# Designing an antibody Fv against ribosomal silencing factor RsfS

Target, bacterial RsfS: MKNVKNTLNSKHMLSTISNLLSEHHAINITTIDVKQTTSFTDFMLICEGTSQRHIEALVDELIKSPLITVRNKSQNKCKDDLWMVVDCLDVVVHIMHKDARHHYQLEKLWEPI

Starting Fv, numbered sequentially along each chain: VH: EVQLVQSGPELKKPGASVKVSCKASGYTFTESTINWVRQAPGQGLEWMGWIDPGTGKTTYADDFKGRFVFSLDTSVSTAYLQISSLKAEDTAVYYCERVQGRENWGQGTLVTVSS VL: DIQVTQSPSSLSASVGDRVTITCITSTDVQFFLNWYQQKPGKVPKLLISGAIILVPGVPSRFSGSGSGTDFTLTISSLQPEDVATYYCLQLKLSGETFGQGTKVEIK

The predicted pose of the binder on its target:
Amino acid sequence: MKNVKNTLNSKHMLSTISNLLSEHHAINITTIDVKQTTSFTDFMLICEGTSQRHIEALVDELIKSPLITVRNKSQNKCKDDLWMVVDCLDVVVHIMHKDARHHYQLEKLWEPI
Amino acid sequence: EVQLVQSGPELKKPGASVKVSCKASGYTFTESTINWVRQAPGQGLEWMGWIDPGTGKTTYADDFKGRFVFSLDTSVSTAYLQISSLKAEDTAVYYCERVQGRENWGQGTLVTVSS
Amino acid sequence: DIQVTQSPSSLSASVGDRVTITCITSTDVQFFLNWYQQKPGKVPKLLISGAIILVPGVPSRFSGSGSGTDFTLTISSLQPEDVATYYCLQLKLSGETFGQGTKVEIK
């Protein structure tokens, strides 16, 4: 198993994940290439669900897809504002309620100074 | 560059009031919520609450409902913390903090309450 | 308010040691948890966002894990510059709560 993530397949995985989320009506899908700023992952993908149920469904679709490797499959449920993180190795997926996304503005974490 | 510059240290007697300012620069003030955080000498961090400069909406932690009031002057990109009826236990450093992915903290304002 | 219990309250370790700090929340906070480092006389610094995400510029020896109610900050090989107090923060939109802090020292 490789110890260094240098595979060109991370763009393919990003595309696979993006298409799946779009097919299930995720909103405002944004991708950020973080290969130059961190060794943690290659891409951050940030999107919105319209409700708790929709966010949970998007998480479930990622977990059940045979095309997507998910490192941590255990997910906790919550009855209020949602921010779910799915670690797909080369792509880390953030699925958020619009209010949480607006409040935290995670995209700005990766912007140049 | 993003900066939050707080007002200087305050020495107050019990029963007085204090108003700590937090002047923001380097970004659009209404874009980001401002947190207020307290740290008593030798103690840990306590979240006091936040104020949204875009809407004026406030949220206070349970222990800070009452004597603690957040406010704004958007014309000078400044957030304020007012504490009324000061008690000795209010002695602490008070921080403002910008809620963003890349967080920015003010330098802190020491408020000392002693007779 | 959501309670956050952080442990240990302090620890002493040698340079190169693996250090783990834990936070437990009274209710499920999903991934709404951050980790901070505070050195004496300095403002807190964000290390980990969203439970697991290493902030740009933070050394890769720092990592975060967990979700829901149980969270861990790990320093894989403690360095002299890591002497600090560490805090977790649950940050649900209804209100935030800091853990009590963990003071890390070098033996």

All structures and outcomes here are computed predictions, and none has been tested experimentally.

## VL p.Gln30Thr, p.Phe32Leu and p.Gly50Leu

Problem: How do these CDR-L1 and CDR-L2 substitutions compare with the starting design, our first incumbent?

Solution: The candidate ranks about level, so the incumbent stays. VL Leu32 keeps the phenylalanine's contact with target Trp83 but loses Tyr104, while VL Leu50 newly reaches target Trp83 and Leu106. VL Thr30 gives up only glancing contacts. Hydrophobic gains and losses may cancel.

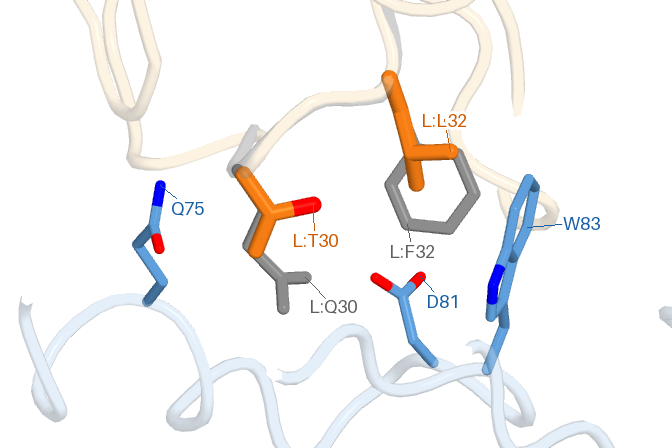
VL p.Phe32Leu and p.Gln30Thr near target Gln75, Asp81 and Trp83, with old side chains gray, new ones orange and target residues blue. These views use one predicted model apiece and draw its polar contacts as dashes; the text counts only contacts that most of the models share.

## VH p.Arg102Lys with VL p.Phe32Asp and p.Leu93Val

Problem: What follows from shortening side chains in CDR-H3, CDR-L1 and CDR-L3?

Solution: The candidate scores far below the incumbent and cannot be placed reliably on the target. The original residues all make contacts: VH Arg102 bonds to the backbone of target Leu109 and Glu111, while VL Phe32 and Leu93 meet target Tyr104. VL Asp32 might also repel target Asp81, but the cause remains uncertain.

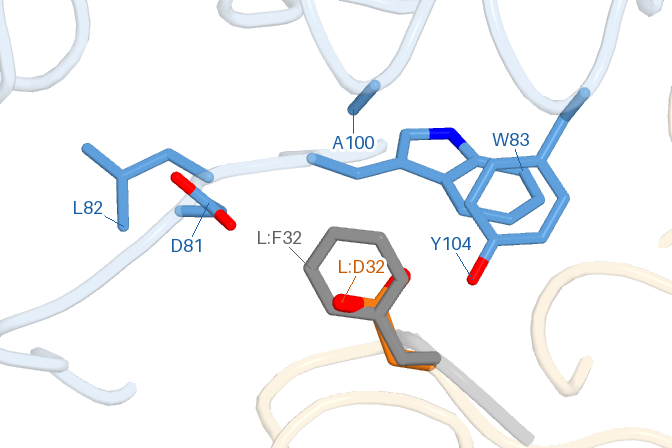
VL p.Phe32Asp overlaid on the earlier pose, beside target Asp81, Trp83 and Tyr104.

## VH p.Glu31Asp with VL p.Leu93Met

Problem: What do a shorter acid in CDR-H1 and a flexible methionine in CDR-L3 do?

Solution: They are predicted to be tolerated, without displacing the incumbent. VH Asp31 keeps the backbone hydrogen bond to target Gln105 but loses the salt bridge to Lys108. VL Met93 covers target Ala100, His103 and Tyr104 as leucine does, and adds Asp99 and a backbone bond to Tyr104, perhaps compensating.

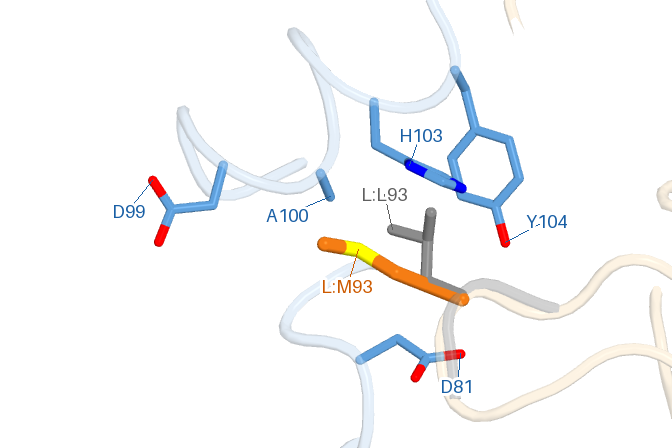
VL p.Leu93Met among target Asp99, Ala100, His103 and Tyr104.

## VL p.Phe32Tyr and p.Leu54Gly

Problem: How does adding a hydroxyl in CDR-L1 while removing a CDR-L2 side chain fare?

Solution: The predicted effect is neutral, and the incumbent remains. VL Tyr32 preserves the aromatic contacts with target Trp83 and Tyr104, reaches Asp81 and hydrogen-bonds to the Trp83 backbone, without evident net benefit. VL position 54 only grazes target Thr38, before and after.

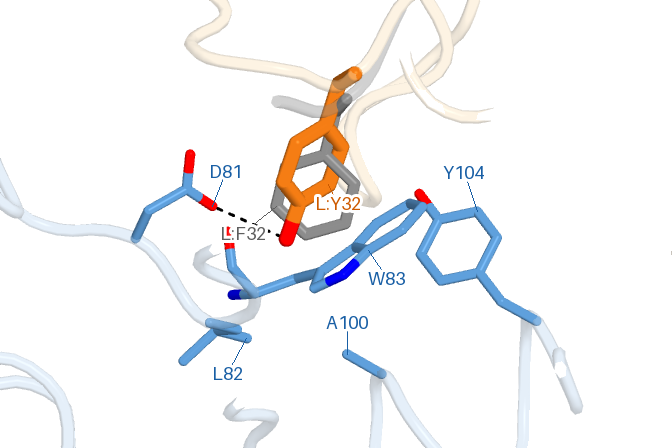
VL p.Phe32Tyr beside target Asp81, Trp83 and Tyr104.

## VH p.Gln100Ser with VL p.Leu93Met

Problem: What happens when the CDR-L3 methionine accompanies a serine in CDR-H3?

Solution: This candidate ranks better and becomes the incumbent. Where VH Gln100 merely rests against target Gln105, the compact serine hydrogen-bonds to it, and VH Ser32 joins in. VL Met93 again extends to target Asp99. Its earlier appearance in a neutral candidate hints that the serine matters, though neither substitution is tried alone.

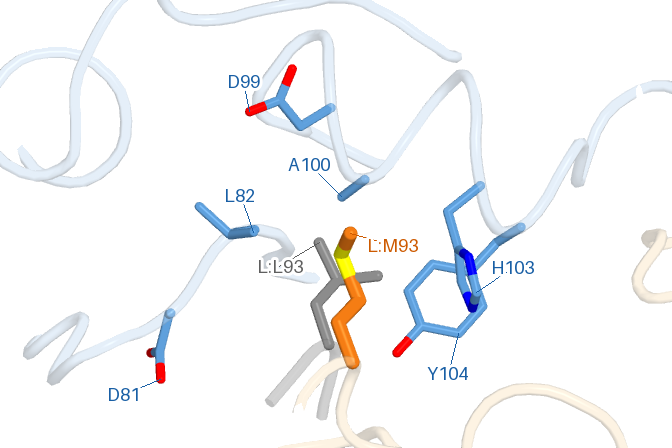
VL p.Leu93Met with target Asp99, Ala100, His103 and Tyr104.

## VH p.Ser100Tyr with VL p.Val55Phe and p.Pro56Tyr

Problem: How does the design respond to aromatic rings in CDR-H3 and CDR-L2?

Solution: It is predicted to bind worse, so the rings are dropped. VH Tyr100 loses the hydrogen bond to target Gln105 and only skims the surface, suggesting a poor fit. VL Phe55 adds target Trp110, while VL Tyr56 trades target Leu109 for Thr37. These new contacts apparently do not compensate.

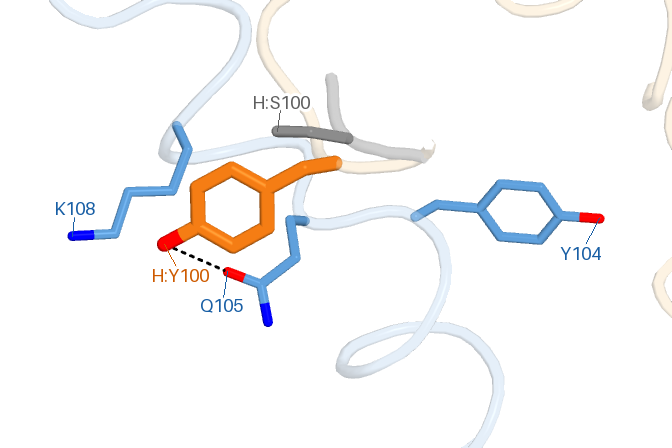
VH p.Ser100Tyr near target Tyr104, Gln105 and Lys108.

## VL p.Ile53Trp and p.Lys92Tyr

Problem: What is the effect of tryptophan in CDR-L2 and tyrosine in CDR-L3?

Solution: The predicted effect is strongly negative, and the incumbent holds. VL Trp53 still meets target Trp110 but exchanges His94 and Leu106 for Val34, Met44 and Val92. VL Tyr92 replaces a salt bridge to target Asp80 with a hydrogen bond to Asp81. VL Phe32 and Met93 lose target Tyr104 and His103, respectively, so the added bulk may shift the binder.

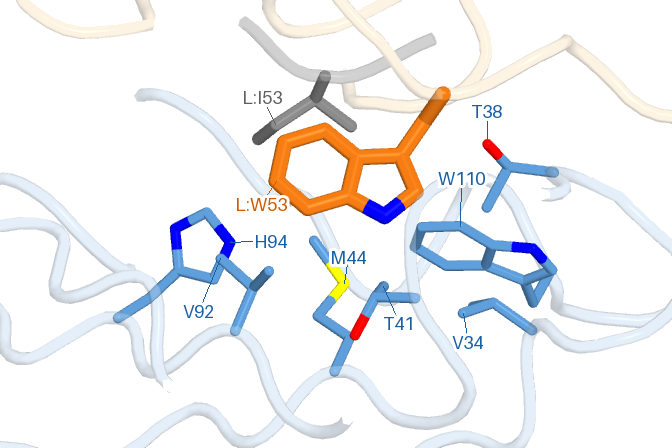
VL p.Ile53Trp among target Val34, Met44, Val92 and Trp110.

## VL p.Phe31Tyr, p.Ile52Gly and p.Pro56Asn

Problem: How does a candidate with less hydrophobic CDR-L1 and CDR-L2 loops rank?

Solution: It ranks worse and is set aside. VL Tyr31 gains a hydrogen bond to target Asp87, and VL Gly52 a backbone bond to target Thr38. However, VL Asn56 leaves the proline's hydrophobic partners, target Leu109 and Trp110, for Ile113. CDR-H3 also loses hydrogen bonds to target Gln105 and Leu109, and these losses may outweigh the gains.

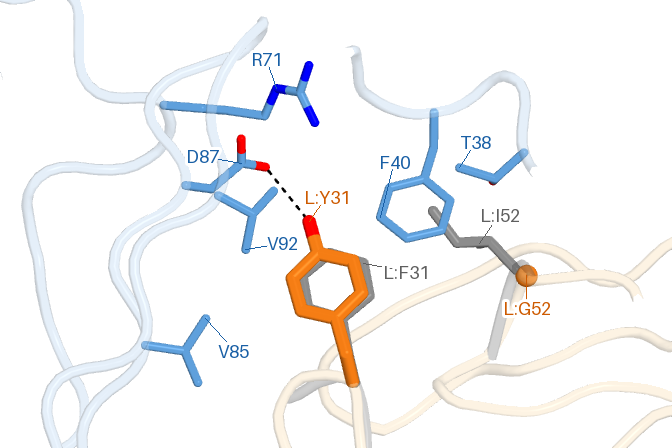
VL p.Phe31Tyr and p.Ile52Gly near target Thr38, Phe40, Val85 and Asp87.

## VH p.Ser32His and p.Pro53Ala with VL p.Phe32Lys

Problem: What comes of changing CDR-H1 and CDR-H2 while putting a positive charge in CDR-L1?

Solution: The candidate scores far above the incumbent and replaces it. Like phenylalanine, VL Lys32 lies against target Trp83. It gives up Tyr104 but bonds to the Trp83 backbone and forms a salt bridge with Asp81, plausibly suiting this acidic region. VH His32 swaps a hydrogen bond to target Gln105 for packing against Gln105 and Lys108. VH position 53 makes no lasting contact either way. Individual contributions are not isolated.

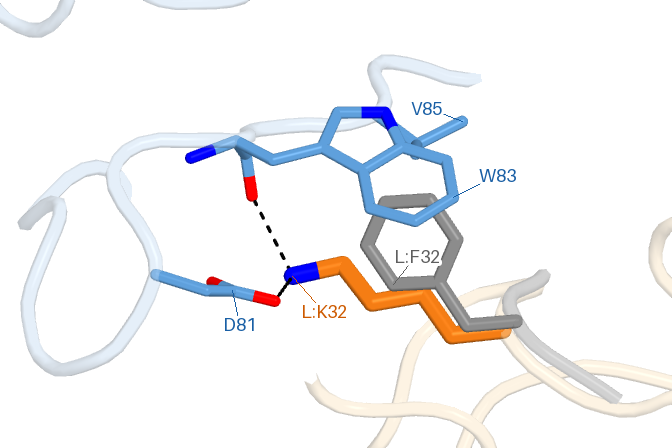
VL p.Phe32Lys beside target Asp81, Trp83 and Val85.

## VH p.Glu31Leu and p.Asp52Lys with VL p.Phe31Arg

Problem: What does a more positive charge across CDR-H1, CDR-H2 and CDR-L1 do?

Solution: The ranking hardly moves, so the incumbent stays. VL Arg31 forms a salt bridge with target Asp87, but approaches the like charge of Arg71 and abandons the phenylalanine's hydrophobic contacts. VH Lys52 loses a hydrogen bond to target His102, while VH Leu31 gains one through its backbone. The exchanges seem to balance.

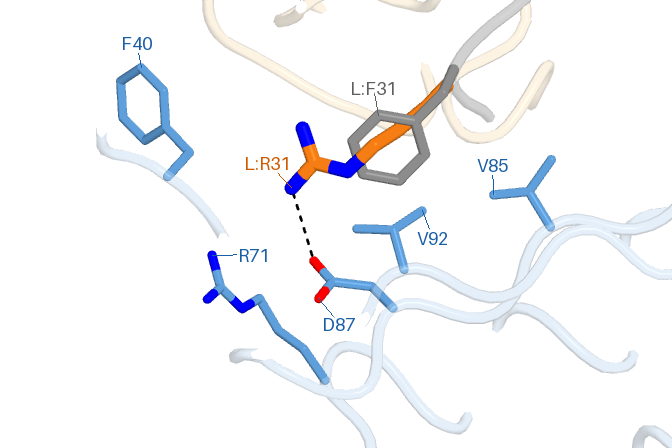
VL p.Phe31Arg near target Phe40, Arg71, Val85 and Asp87.

## VH p.Gly101Tyr with VL p.Phe31Trp and p.Lys92His

Problem: How do these ring substitutions in CDR-H3, CDR-L1 and CDR-L3 fare?

Solution: They are predicted to be highly damaging and are not kept. VH Gly101 bonds backbone to backbone with target Tyr104 and Gln105, whereas tyrosine loses this pairing and leans on Lys108. Having no side chain probably lets glycine approach closely. VL Trp31 retains most contacts and VL His92 gains bonds to target Asp81 and Tyr104, making the glycine's loss the likeliest cause.

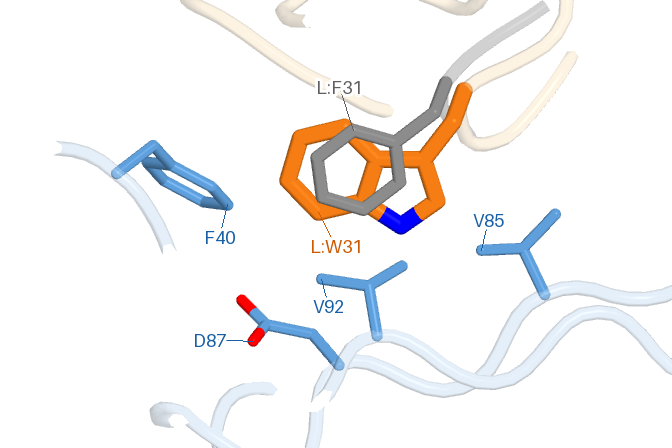
VL p.Phe31Trp against target Phe40, Val85, Asp87 and Val92.

## VH p.His32Asn with VL p.Gln30Met and p.Leu91Lys

Problem: Do these CDR-H1, CDR-L1 and CDR-L3 substitutions alter the ranking?

Solution: The candidate scores about the same, leaving the incumbent in place. VH Asn32 exchanges packing for a hydrogen bond to target Gln105. VL Met30 cannot keep glutamine's bond to the target Val85 backbone but lies against Met84 and Val85. VL Lys91 still contacts target Tyr104, presumably through its hydrocarbon stem, though the backbone bond disappears.

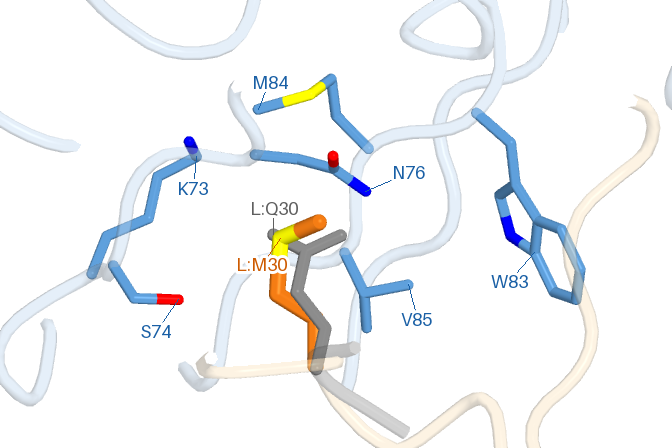
VL p.Gln30Met near target Trp83, Met84 and Val85.

## VH p.Glu31Gln and p.His32Asp with VL p.Met93Ser

Problem: What results from moving CDR-H1's negative charge and shrinking a CDR-L3 residue?

Solution: The combination is predicted to be tolerated, and the incumbent continues. VL Ser93 relinquishes target Ala100, His103 and Tyr104 for Leu82. New hydrogen bonds, from the VH Gln31 backbone to target His102 and from VH Asp32 to target Gln105, may offset that loss. The methionine appears dispensable in this setting.

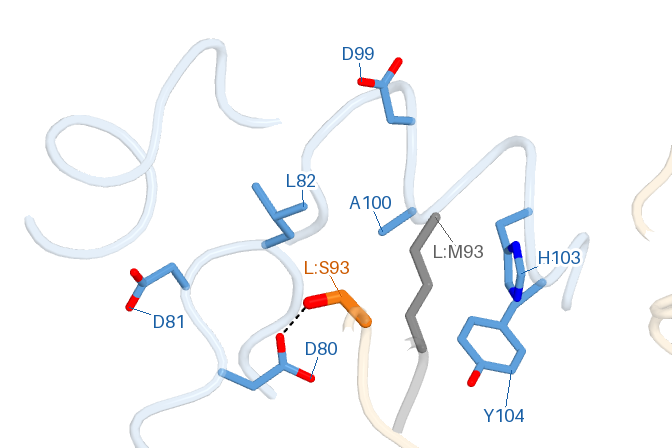
VL p.Met93Ser with target Leu82, Ala100, His103 and Tyr104.

## VL p.Lys32Phe and p.Met93Leu

Problem: What happens when these CDR-L1 and CDR-L3 positions revert to their starting residues?

Solution: The candidate is predicted to bind far worse, so both reversions are discarded. VL Leu93 reproduces the methionine's contacts. VL Phe32 sits against target Trp83 and Val85 but cannot supply the Asp81 salt bridge or the bond to the Trp83 backbone. This supports the inference that the lysine drives much of the earlier gain.

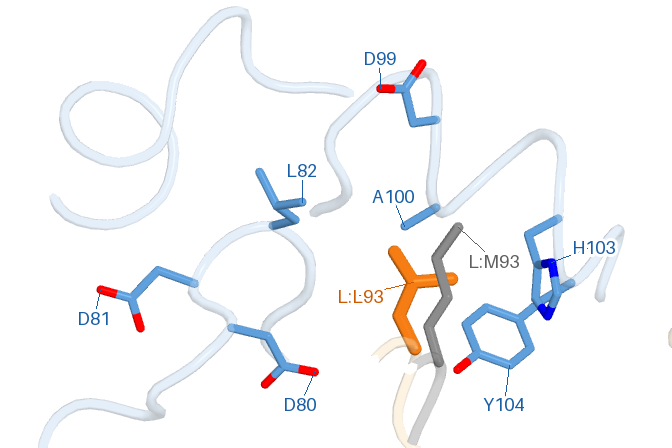
VL p.Met93Leu beside target Ala100, His103 and Tyr104.

## VL p.Ser49Gly and p.Ile52Val

Problem: What does trimming a framework residue and a nearby CDR-L2 residue do?

Solution: The candidate ranks far worse, and the incumbent stands. VL Val52 keeps isoleucine's backbone bond to target Thr38 and contact with Phe40, and VL Gly49 loses only a faint touch on target Leu109. Elsewhere, VL Ile53 loses target Trp110 and VL Phe31 loses target Val92. These modest changes do not explain so large a drop.

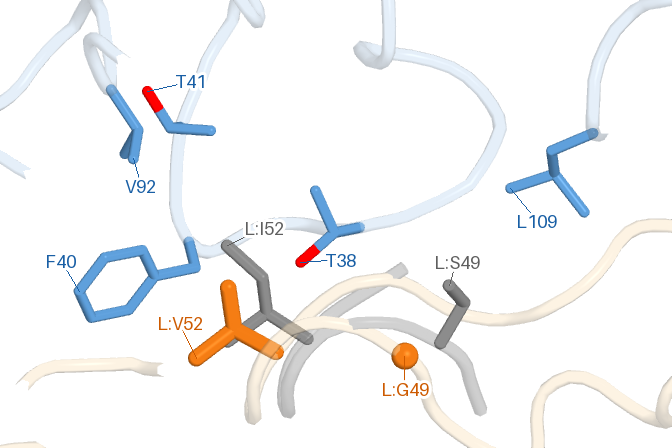
VL p.Ile52Val and p.Ser49Gly near target Thr38, Phe40 and Leu109.

## VH p.Glu31Leu and p.Thr33Gly with VL p.Ser94Asp

Problem: How does the design fare with a less polar CDR-H1 and an added acid in CDR-L3?

Solution: The predicted effect is positive, making this the incumbent. VH Leu31 preserves the backbone bond to target Gln105, VH Gly33 gives up target His103, and VL Asp94 loses a fleeting contact with target Asp80. Meanwhile, VL Lys32 switches its salt bridge from target Asp81 to Asp80, and VL Met93 reaches target Asp99. The substituted residues' own contacts do not account for the gain, which may be indirect.

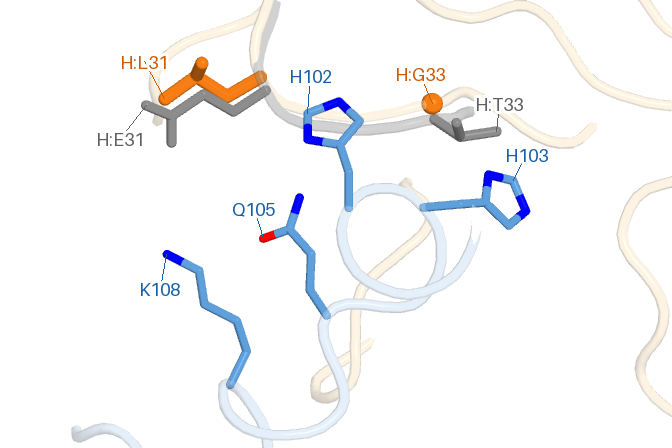
VH p.Glu31Leu and p.Thr33Gly near target His102, His103, Gln105 and Lys108.

## The final design

The best design overall ranks far above the start, with a confidently predicted interface. It carries VH p.Glu31Leu, p.Ser32His, p.Thr33Gly, p.Pro53Ala and p.Gln100Ser, with VL p.Phe32Lys, p.Leu93Met and p.Ser94Asp.

Final sequence: VH: EVQLVQSGPELKKPGASVKVSCKASGYTFTLHGINWVRQAPGQGLEWMGWIDAGTGKTTYADDFKGRFVFSLDTSVSTAYLQISSLKAEDTAVYYCERVSGRENWGQGTLVTVSS VL: DIQVTQSPSSLSASVGDRVTITCITSTDVQFKLNWYQQKPGKVPKLLISGAIILVPGVPSRFSGSGSGTDFTLTISSLQPEDVATYYCLQLKMDGETFGQGTKVEIK

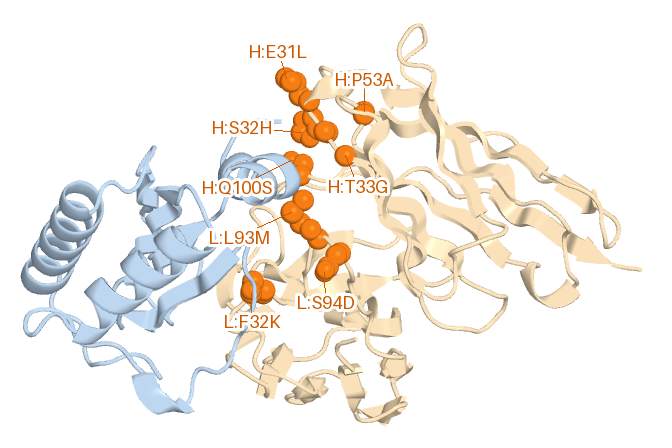
The final complex, with the target pale blue, the binder pale orange and side chains that differ from the start as orange spheres.

## What RsfS wants from a binder

The predictions favor lysine at VL 32, where it can lie along target Trp83 and reach Asp80 or Asp81. Around target Tyr104 and Gln105, they favor glycine at VH 101 for backbone pairing and a small serine at VH 100. VH Arg102 holds the backbone of target Leu109 and Glu111.

Hydrophobic side chains carry much of the rest: VL Phe31 and Ile52 at target Phe40, VL Ile53 at target Trp110, VL Val55 and Pro56 at target Leu109, and VH Trp50 and Val99 at target His103. VH 31 and 32 and VL 30 and 93 accept varied chemistry.

The predictions disfavor candidates with an acid at VL 32, bulky rings at VH 100, VH 101 or VL 53, or trimming at VL 49 and 52. Each warning comes from combined substitutions, so it applies less certainly to any single residue.